# Side-chain changes in a nanobody against S-adenosylmethionine decarboxylase

The target was S-adenosylmethionine decarboxylase from Bacteroidota.

Target sequence: MEHITPQHKSVTAHIYSLRLWIKTIEPEYLKETFDKLLSSTEFHVLNFSEYFFPVQGYTAIWLLAESHLAIHTFPQNGWCYIELSGCNKDKTNLFREQVGLMDFEIKWETPEMTESSPGDS

Starting nanobody, numbered sequentially along the chain: EVQLVESGGGLVQPGRSLTLSCAASGFTISNVVLGWYRQAPGKQRELVAAIGPSSTLYADSVKGRFTISRDNAKNSIYLQMNSLRPEDTALYYCAAKLGRGDFSLYYWGQGTQVTVSS

Predicted complex (target, then binder):
């Protein structure tokens, strides 16, 4: 009968990205907050690295099973930059909503989560 | 004009219940993050509960005792407070996190007093 080449239509690698700023910079608070937030949104943390710059701020990265969460503080203006990427749309949406519920001022660089795949270019 | 008006506070004995209400005007609450915050004398204002379009967040100290809810038809949120304790005594504020371009800003009510005492 006919030969059918497998279609990859329903199996596409997707990266979902979220970038925002929050108006809080205390390193211990940030680590505790994001440890809890990653756990509550079921991201699996594989490794964690951090570095303290005496004047320039605090930098941390959580290596996740399929992605990362990174934060950078800027003590001069009181903002913390946040970047999350991941392959799971639902977990990323939940993270976005839960960070939005917290009681700090937010500036969204990506007001909606962005999606990226090799087929977008 | 954006306004938030809290009501339902009062004096109650430990172990009893109260329901707080917050009526919003000047905006529609259906896709807005709103919350209840409290401030006891000499302490910082703290989050009690927040509600978004599809999820909620509670402070650890109130989980299992307090429930936040939303009624879009009445443009209001509520806080059901069960098993009240003396440490729940505070001025309770309703707050809304509204957008302004790509920023969020808080708007606050004037608060309603809850006093839990024997």
């Amino acid at each position: 009968m006919e030969h059918i080449t497998p279609q990859h239509k329903s199996v596409t690698a997707h990266i979902y990205s979220l970038r925002l700023w929050i108006k809080t910079i205390e390193p211990e608070y940030l680590k505790e907050t994001f440890d809890k937030l990653l756990s509550s949104t079921e991201f699996h943390v594989l490794n964690f690295s951090e570095y303290f710059f005496p004047v320039q701020g605090y930098t941390a990265i959580w290596l996740l099973a399929e992605s990362h969460l990174a934060i950078h503080t800027f003590p001069q203006n009181g903002w913390c930059y946040i970047e999350l990427s991941g392959c799971n749309k639902d977990k990323t949406n939940l993270f976005r909503e839960q960070v939005g519920l917290m009681d700090f001022e937010i500036k969204w660089e990506t007001p909606e989560m962005t999606e990226s795949s090799p087929g977008d270019s | 004009e954006v306004q938030l008006v809290e009501s339902g506070g009062g004096l109650v004995q430990p172990g009893r219940s109260l329901t707080l209400s917050c009526a919003a005007s000047g905006f529609t609450i259906s896709n807005v993050v709103l919350g209840w915050y409290r401030q006891a004398p000499g302490k910082q204002r703290e989050l009690v509960a927040a509600i978004g379009p599809s999820s909620t967040l509670y402070a650890d100290s109130v989980k299992g005792r307090f429930t936040i809810s939303r009624d879009n038809a009445k443009n209001s949120i509520y806080l059901q407070m069960n098993s009240l304790r003396p440490e729940d005594t505070a001025l309770y504020y309703c707050a809304a996190k509204l957008g302004r371009g790509d920023f969020s800003l808080y708007y606050w009510g004037q608060g309603t007093q809850v006093t839990v005492s024997s």

All structures and binding outcomes here were computed, with no measurements behind them.

## Glycine in place of Ala50, tyrosine in place of Leu57

With glycine in place of Ala50 and tyrosine in place of Leu57, predicted affinity came out far behind that of the start, which remained the working design. Both original CDR2 residues had rested against target Leu101, and the variant found no reliable placement. Disturbed hydrophobic packing was plausible, but neither change could be blamed separately.

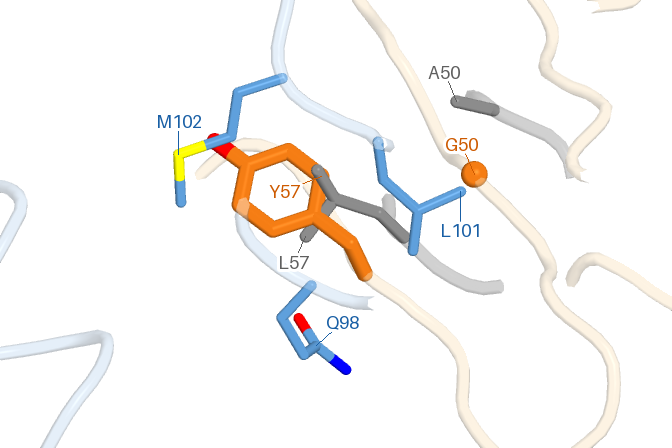
Gly50 and Tyr57 near target Gln98, Leu101 and Met102, with old side chains gray, new ones orange and target residues blue. These views use one predicted model apiece and draw its polar contacts as dashes; some don't hold up in repeat predictions, and the text doesn't count them.

## Threonine in place of Asp102

The variant with threonine in place of Asp102 was predicted to bind less tightly than the working design. This CDR3 aspartate had touched target Lys107 and formed a backbone hydrogen bond with target Trp108. Threonine's contacts were too uncertain to explain the decline.

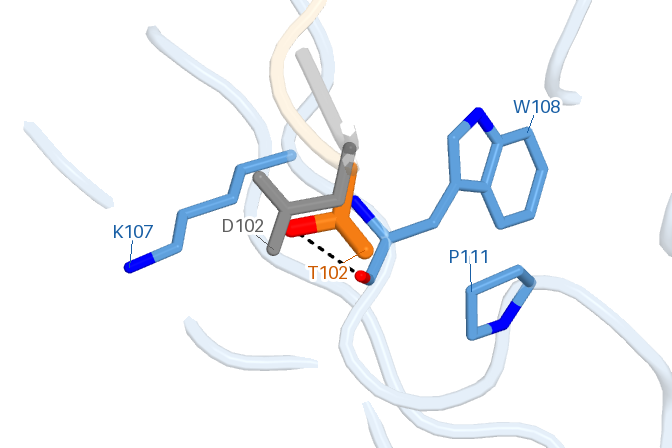
Threonine in place of Asp102, near target Lys107, Trp108 and Pro111.

## Phenylalanine in place of Lys97

With phenylalanine in place of Lys97, binding was expected to fall sharply. The CDR3 lysine had hydrogen-bonded to the target backbone at Gly100, Met102 and Phe104. An ammonium group can donate to several carbonyls at once and a phenyl ring cannot, which probably explained why no convincing complex emerged.

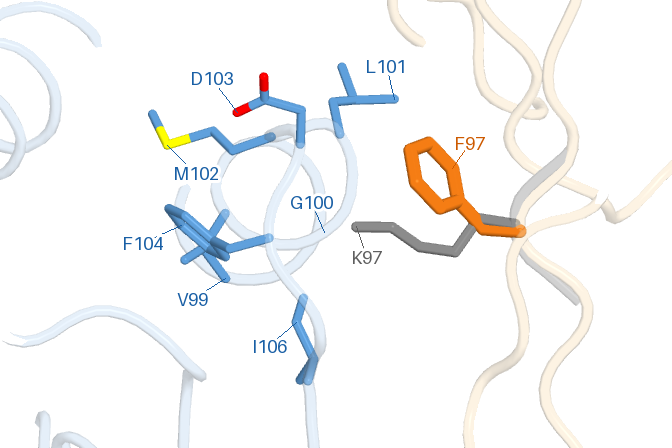
The Phe97 variant laid onto the earlier pose, near target Gly100, Met102 and Phe104.

## Arginine in place of Ser55

Arginine in place of Ser55 was predicted to give much weaker binding than the working design. Ser55 in CDR2 had hydrogen-bonded to target Glu97 through both backbone and side chain. The variant's position was unresolved, but arginine may have been too bulky here despite its complementary charge.

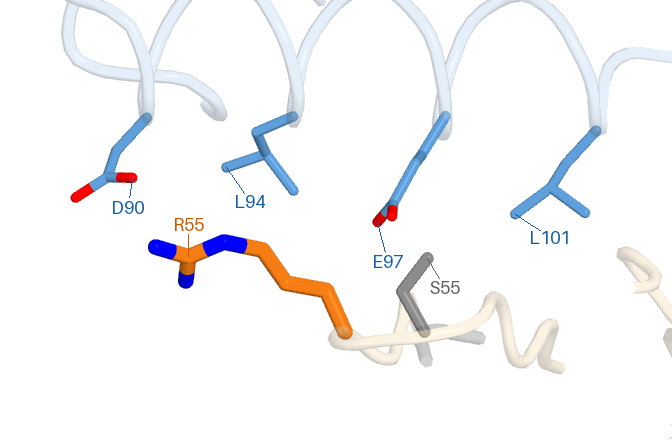
Arginine in place of Ser55, near target Leu94, Glu97 and Leu101.

## Lysine in place of Pro53

With lysine in place of Pro53, the modelled complex was more stable, and this variant became the working design. The CDR2 proline had only grazed target Glu97, whereas lysine made a backbone hydrogen bond to it. Proline lacks an amide hydrogen, so gaining that donor may have helped in this setting.

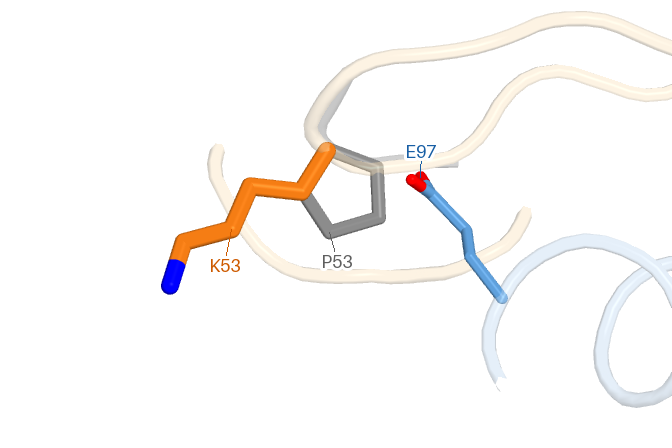
Lysine in place of Pro53, beside target Glu97.

## Asparagine in place of Val33

Asparagine in place of Val33 left predicted binding about unchanged, so valine stayed. The new CDR1 residue kept the contact with target Leu101 and added a hydrogen bond to the backbone of target Gly100. Losses elsewhere possibly offset this: binder Thr56 lost its backbone bond to target Gln98, and binder Asp60 its salt bridge with target Lys36.

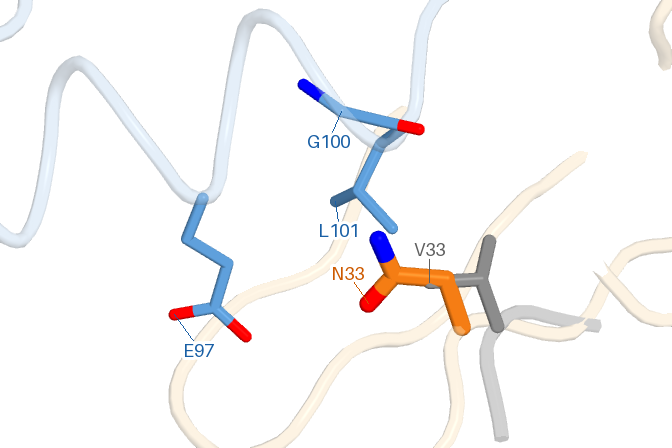
Asparagine in place of Val33, near target Glu97, Gly100 and Leu101.

## Glycine in place of Asp102

With glycine in place of Asp102, computed affinity came out ahead of the working design, and the change was carried forward. The backbone bond to target Trp108 persisted, while binder Asp60 lost its salt bridge with target Lys36. These contacts did not explain the gain, though glycine's flexibility may have eased the fit of CDR3.

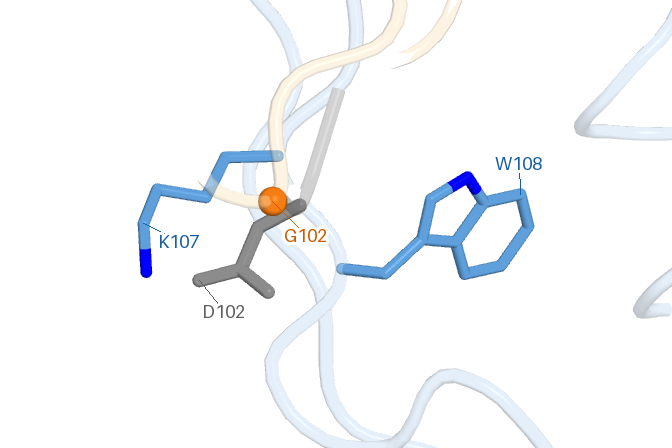
Glycine in place of Asp102, beside target Lys107 and Trp108.

## Asparagine in place of Val33, with Gly102 present

Asparagine in place of Val33 was now predicted to bind far less tightly than the working design. Valine had still leaned on target Leu101, but the variant could not be placed dependably, leaving the drop unexplained. The same change had thus fared very differently in backgrounds just one residue apart.

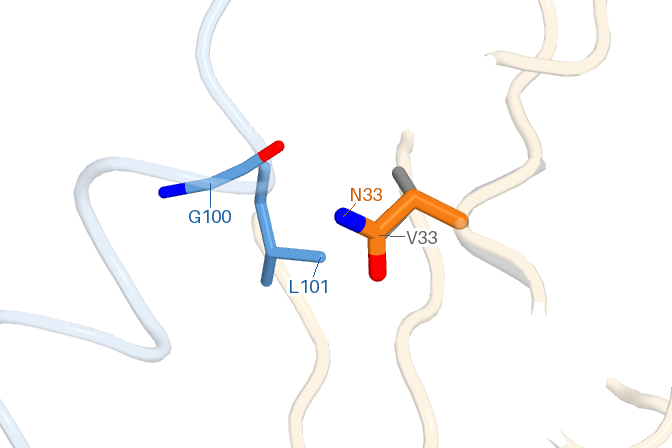
The Asn33 variant laid onto the earlier pose, near target Gly100 and Leu101.

## Aspartate in place of Ser54

For aspartate in place of Ser54, binding was expected to fall. The CDR2 serine had hydrogen-bonded to target Glu97, whereas aspartate brought a negative charge close to that carboxylate. Exchanging a hydrogen bond for repulsion was the likely cost, and serine stayed.

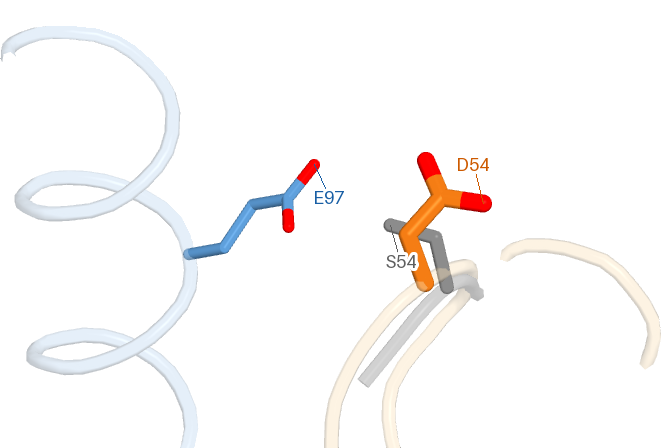
Aspartate in place of Ser54, beside target Glu97.

## Proline in place of Lys53

Proline in place of Lys53 gave predicted binding on par with the working design, which kept lysine. With Gly102 in the binder, neither residue touched the target consistently. Lysine's earlier advantage therefore seemed to depend on its background.

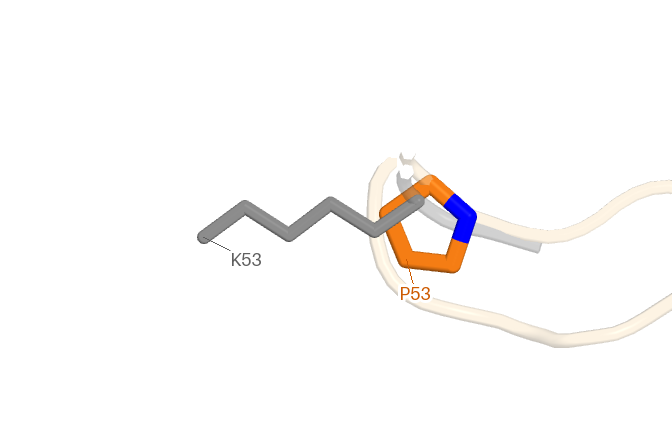
Proline in place of Lys53, with no target residue close enough to draw.

## Methionine in place of Val33, proline in place of Lys53

With methionine in place of Val33 and proline in place of Lys53, the modelled complex was more stable, and both changes entered the working design. Valine had reached only target Leu101, while the longer methionine also covered target Glu97 and Gly100. Binder Pro53 now lay against that glutamate too. Because proline alone had been neutral, methionine probably supplied the gain, alone or in cooperation with it.

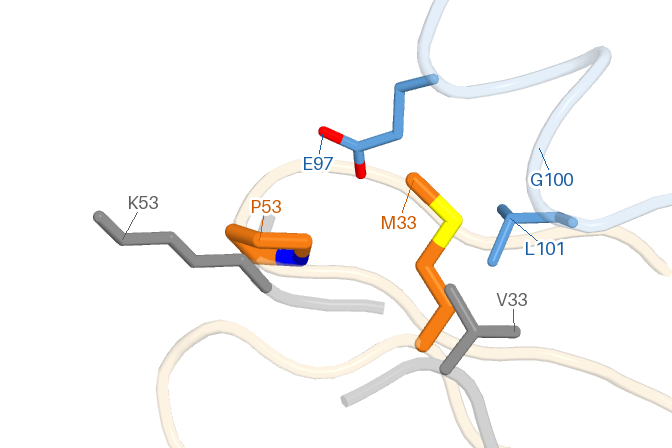
The new Met33 and Pro53, near target Glu97, Gly100 and Leu101.

## Glutamate in place of Ser54, threonine in place of Gly102

Glutamate in place of Ser54, together with threonine in place of Gly102, weakened predicted binding. Position 54 kept its backbone bond to target Glu97 but lost the side-chain bond. Threonine preserved the backbone bond to target Trp108 and added contact with target Lys107. Either change could have contributed, since an acid at 54 and threonine at 102 had each fared poorly before.

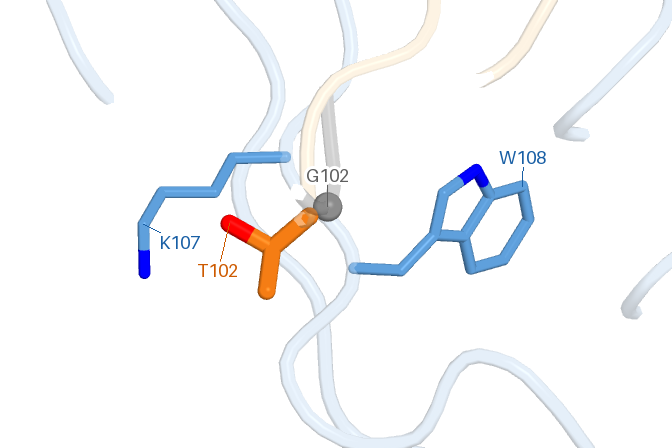
Threonine in place of Gly102, beside target Lys107 and Trp108.

## Aspartate in place of Phe103

With aspartate in place of Phe103, predicted affinity came out behind the working design. The CDR3 ring had lain against target Trp79 and Lys107, whereas aspartate only brushed target Ile106 and Lys107. Binder Ser104 also lost its hydrogen bonds to target Ile106 and Trp108, and binder Tyr106 its bond to target Asp103. The ring thus appeared to steady the neighboring stretch of loop.

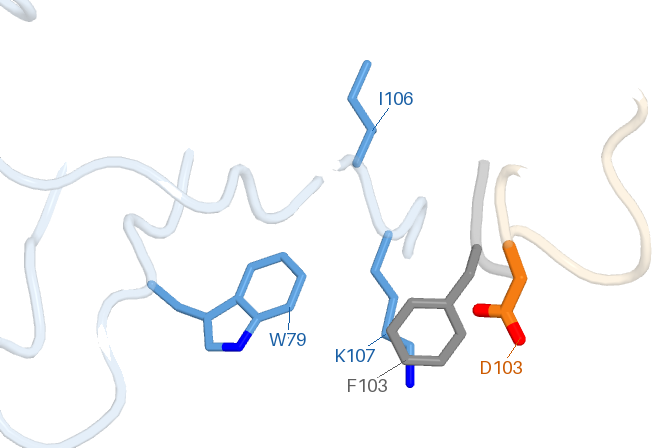
Aspartate in place of Phe103, near target Trp79, Ile106 and Lys107.

## Valine in place of Met33, phenylalanine in place of Tyr106

The variant with valine in place of Met33 and phenylalanine in place of Tyr106 was expected to bind less tightly than the working design. Valine again reached only target Leu101. In CDR3, tyrosine's hydrogen bonds to target Asp103 and the Phe104 backbone gave way to packing along target residues 103 to 105 and a backbone bond to target Glu105. Binder Ser104 also lost its bond to target Trp108. The cost could not be divided between the changes.

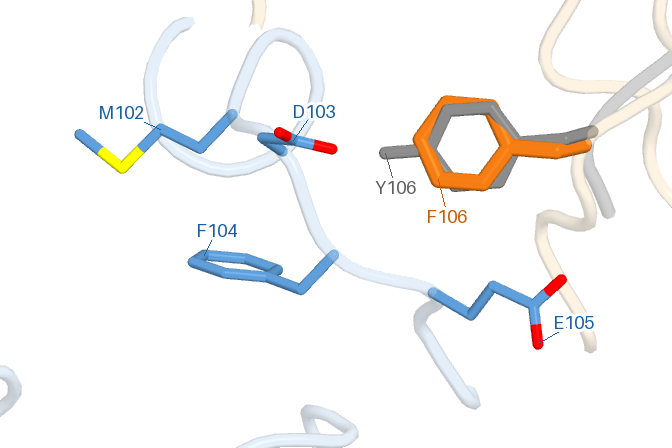
Phenylalanine in place of Tyr106, near target Asp103, Phe104 and Glu105.

## Leucine in place of Pro53, aspartate in place of Ser55

For leucine in place of Pro53 with aspartate in place of Ser55, binding was predicted to fall steeply. Proline had rested on target Glu97, and serine had hydrogen-bonded to target Glu97 and Gln98. No trustworthy arrangement emerged, so repulsion from the glutamate was only one possibility, and leucine may also have interfered.

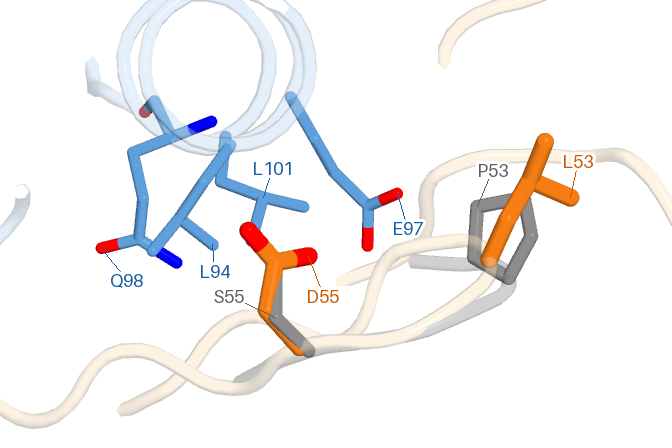
The Leu53 and Asp55 variant laid onto the earlier pose, near target Leu94, Glu97, Gln98 and Leu101.

## Arginine in place of Ser54, leucine in place of Phe103

Arginine in place of Ser54 with leucine in place of Phe103 gave weaker predicted binding than the working design. Arginine lay against target Glu97 and kept the backbone bond, but did not replace serine's side-chain bond. Leucine touched target Glu105 and Lys107 while missing target Trp79. Either loss might have mattered.

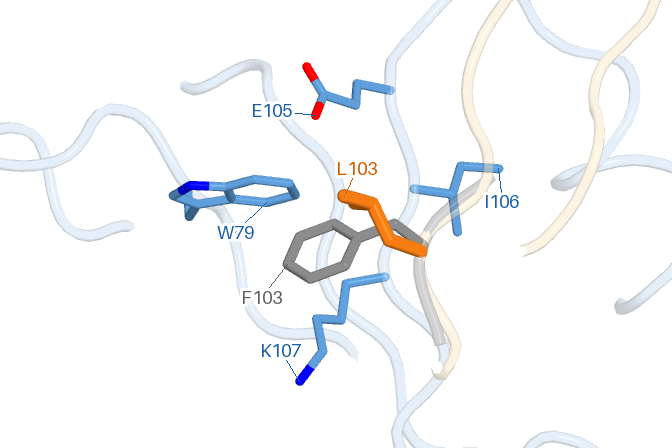
Leucine in place of Phe103, near target Trp79, Glu105 and Lys107.

## Alanine in place of Tyr106

With alanine in place of Tyr106, the modelled complex was far less stable. Tyrosine had hydrogen-bonded to target Asp103 and the backbone of target Phe104, while alanine made no lasting contact. A methyl group was presumably too short to reach this target loop, and it offered no hydrogen bond.

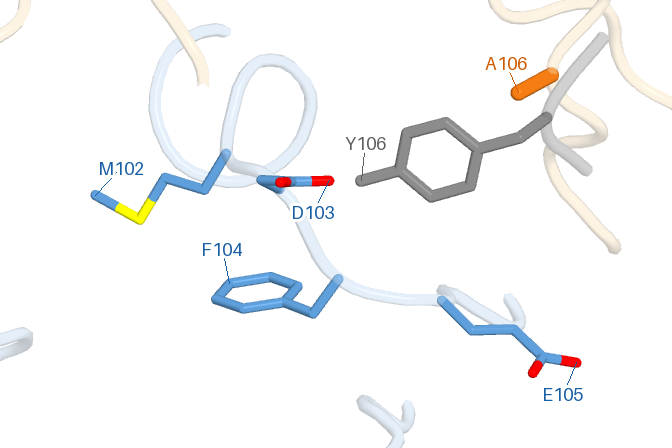
Alanine in place of Tyr106, near target Asp103, Phe104 and Glu105.

## Asparagine in place of Met33

Asparagine in place of Met33 left predicted binding roughly unchanged, and methionine stayed. Asparagine still touched target Leu101, but traded packing against target Glu97 and Gly100 for a hydrogen bond to the latter's backbone. Binder Ser54 and Ser55 lost their backbone bonds to target Glu97, so gains and losses may have balanced.

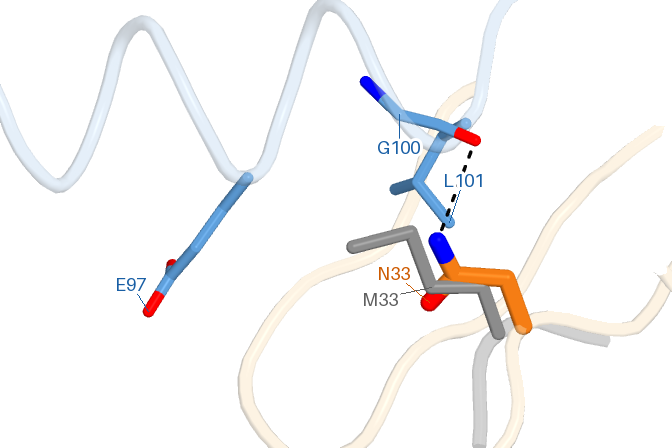
Asparagine in place of Met33, near target Glu97, Gly100 and Leu101.

## The final design and what the target favored

The best design in the series carried methionine in place of Val33 and glycine in place of Asp102, with position 53 back at proline. It was predicted to bind far better than the start, and its interface was modelled with confidence.

Final sequence: EVQLVESGGGLVQPGRSLTLSCAASGFTISNVMLGWYRQAPGKQRELVAAIGPSSTLYADSVKGRFTISRDNAKNSIYLQMNSLRPEDTALYYCAAKLGRGGFSLYYWGQGTQVTVSS

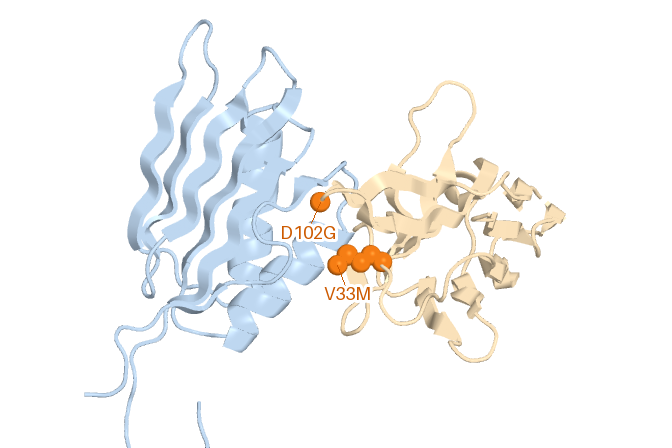
The whole final complex, with the target pale blue, the binder pale orange and side chains that differ from the start as orange spheres.

At the target helix bearing Glu97, Gln98 and Leu101, the predictions favored small hydroxyl side chains at binder positions 54 and 55, with nonpolar packing from binder Met33, Ala50 and Leu57. Asparagine at 33 was tolerated only in some backgrounds, while position 53 accepted proline or lysine.

Along the following target loop and strand, they favored binder Lys97 as a donor to backbone carbonyls and binder Tyr106 reaching target Asp103. Glycine did best at binder position 102, and an aromatic ring at 103 suited target Trp79 and Lys107, while binder Ser104 paired with the strand.

The predictions argued against acids or arginine at binder positions 54 and 55, although some of that evidence came from paired changes. They also disfavored threonine at 102, losing the donor at 97, and removing the ring at 103 or 106.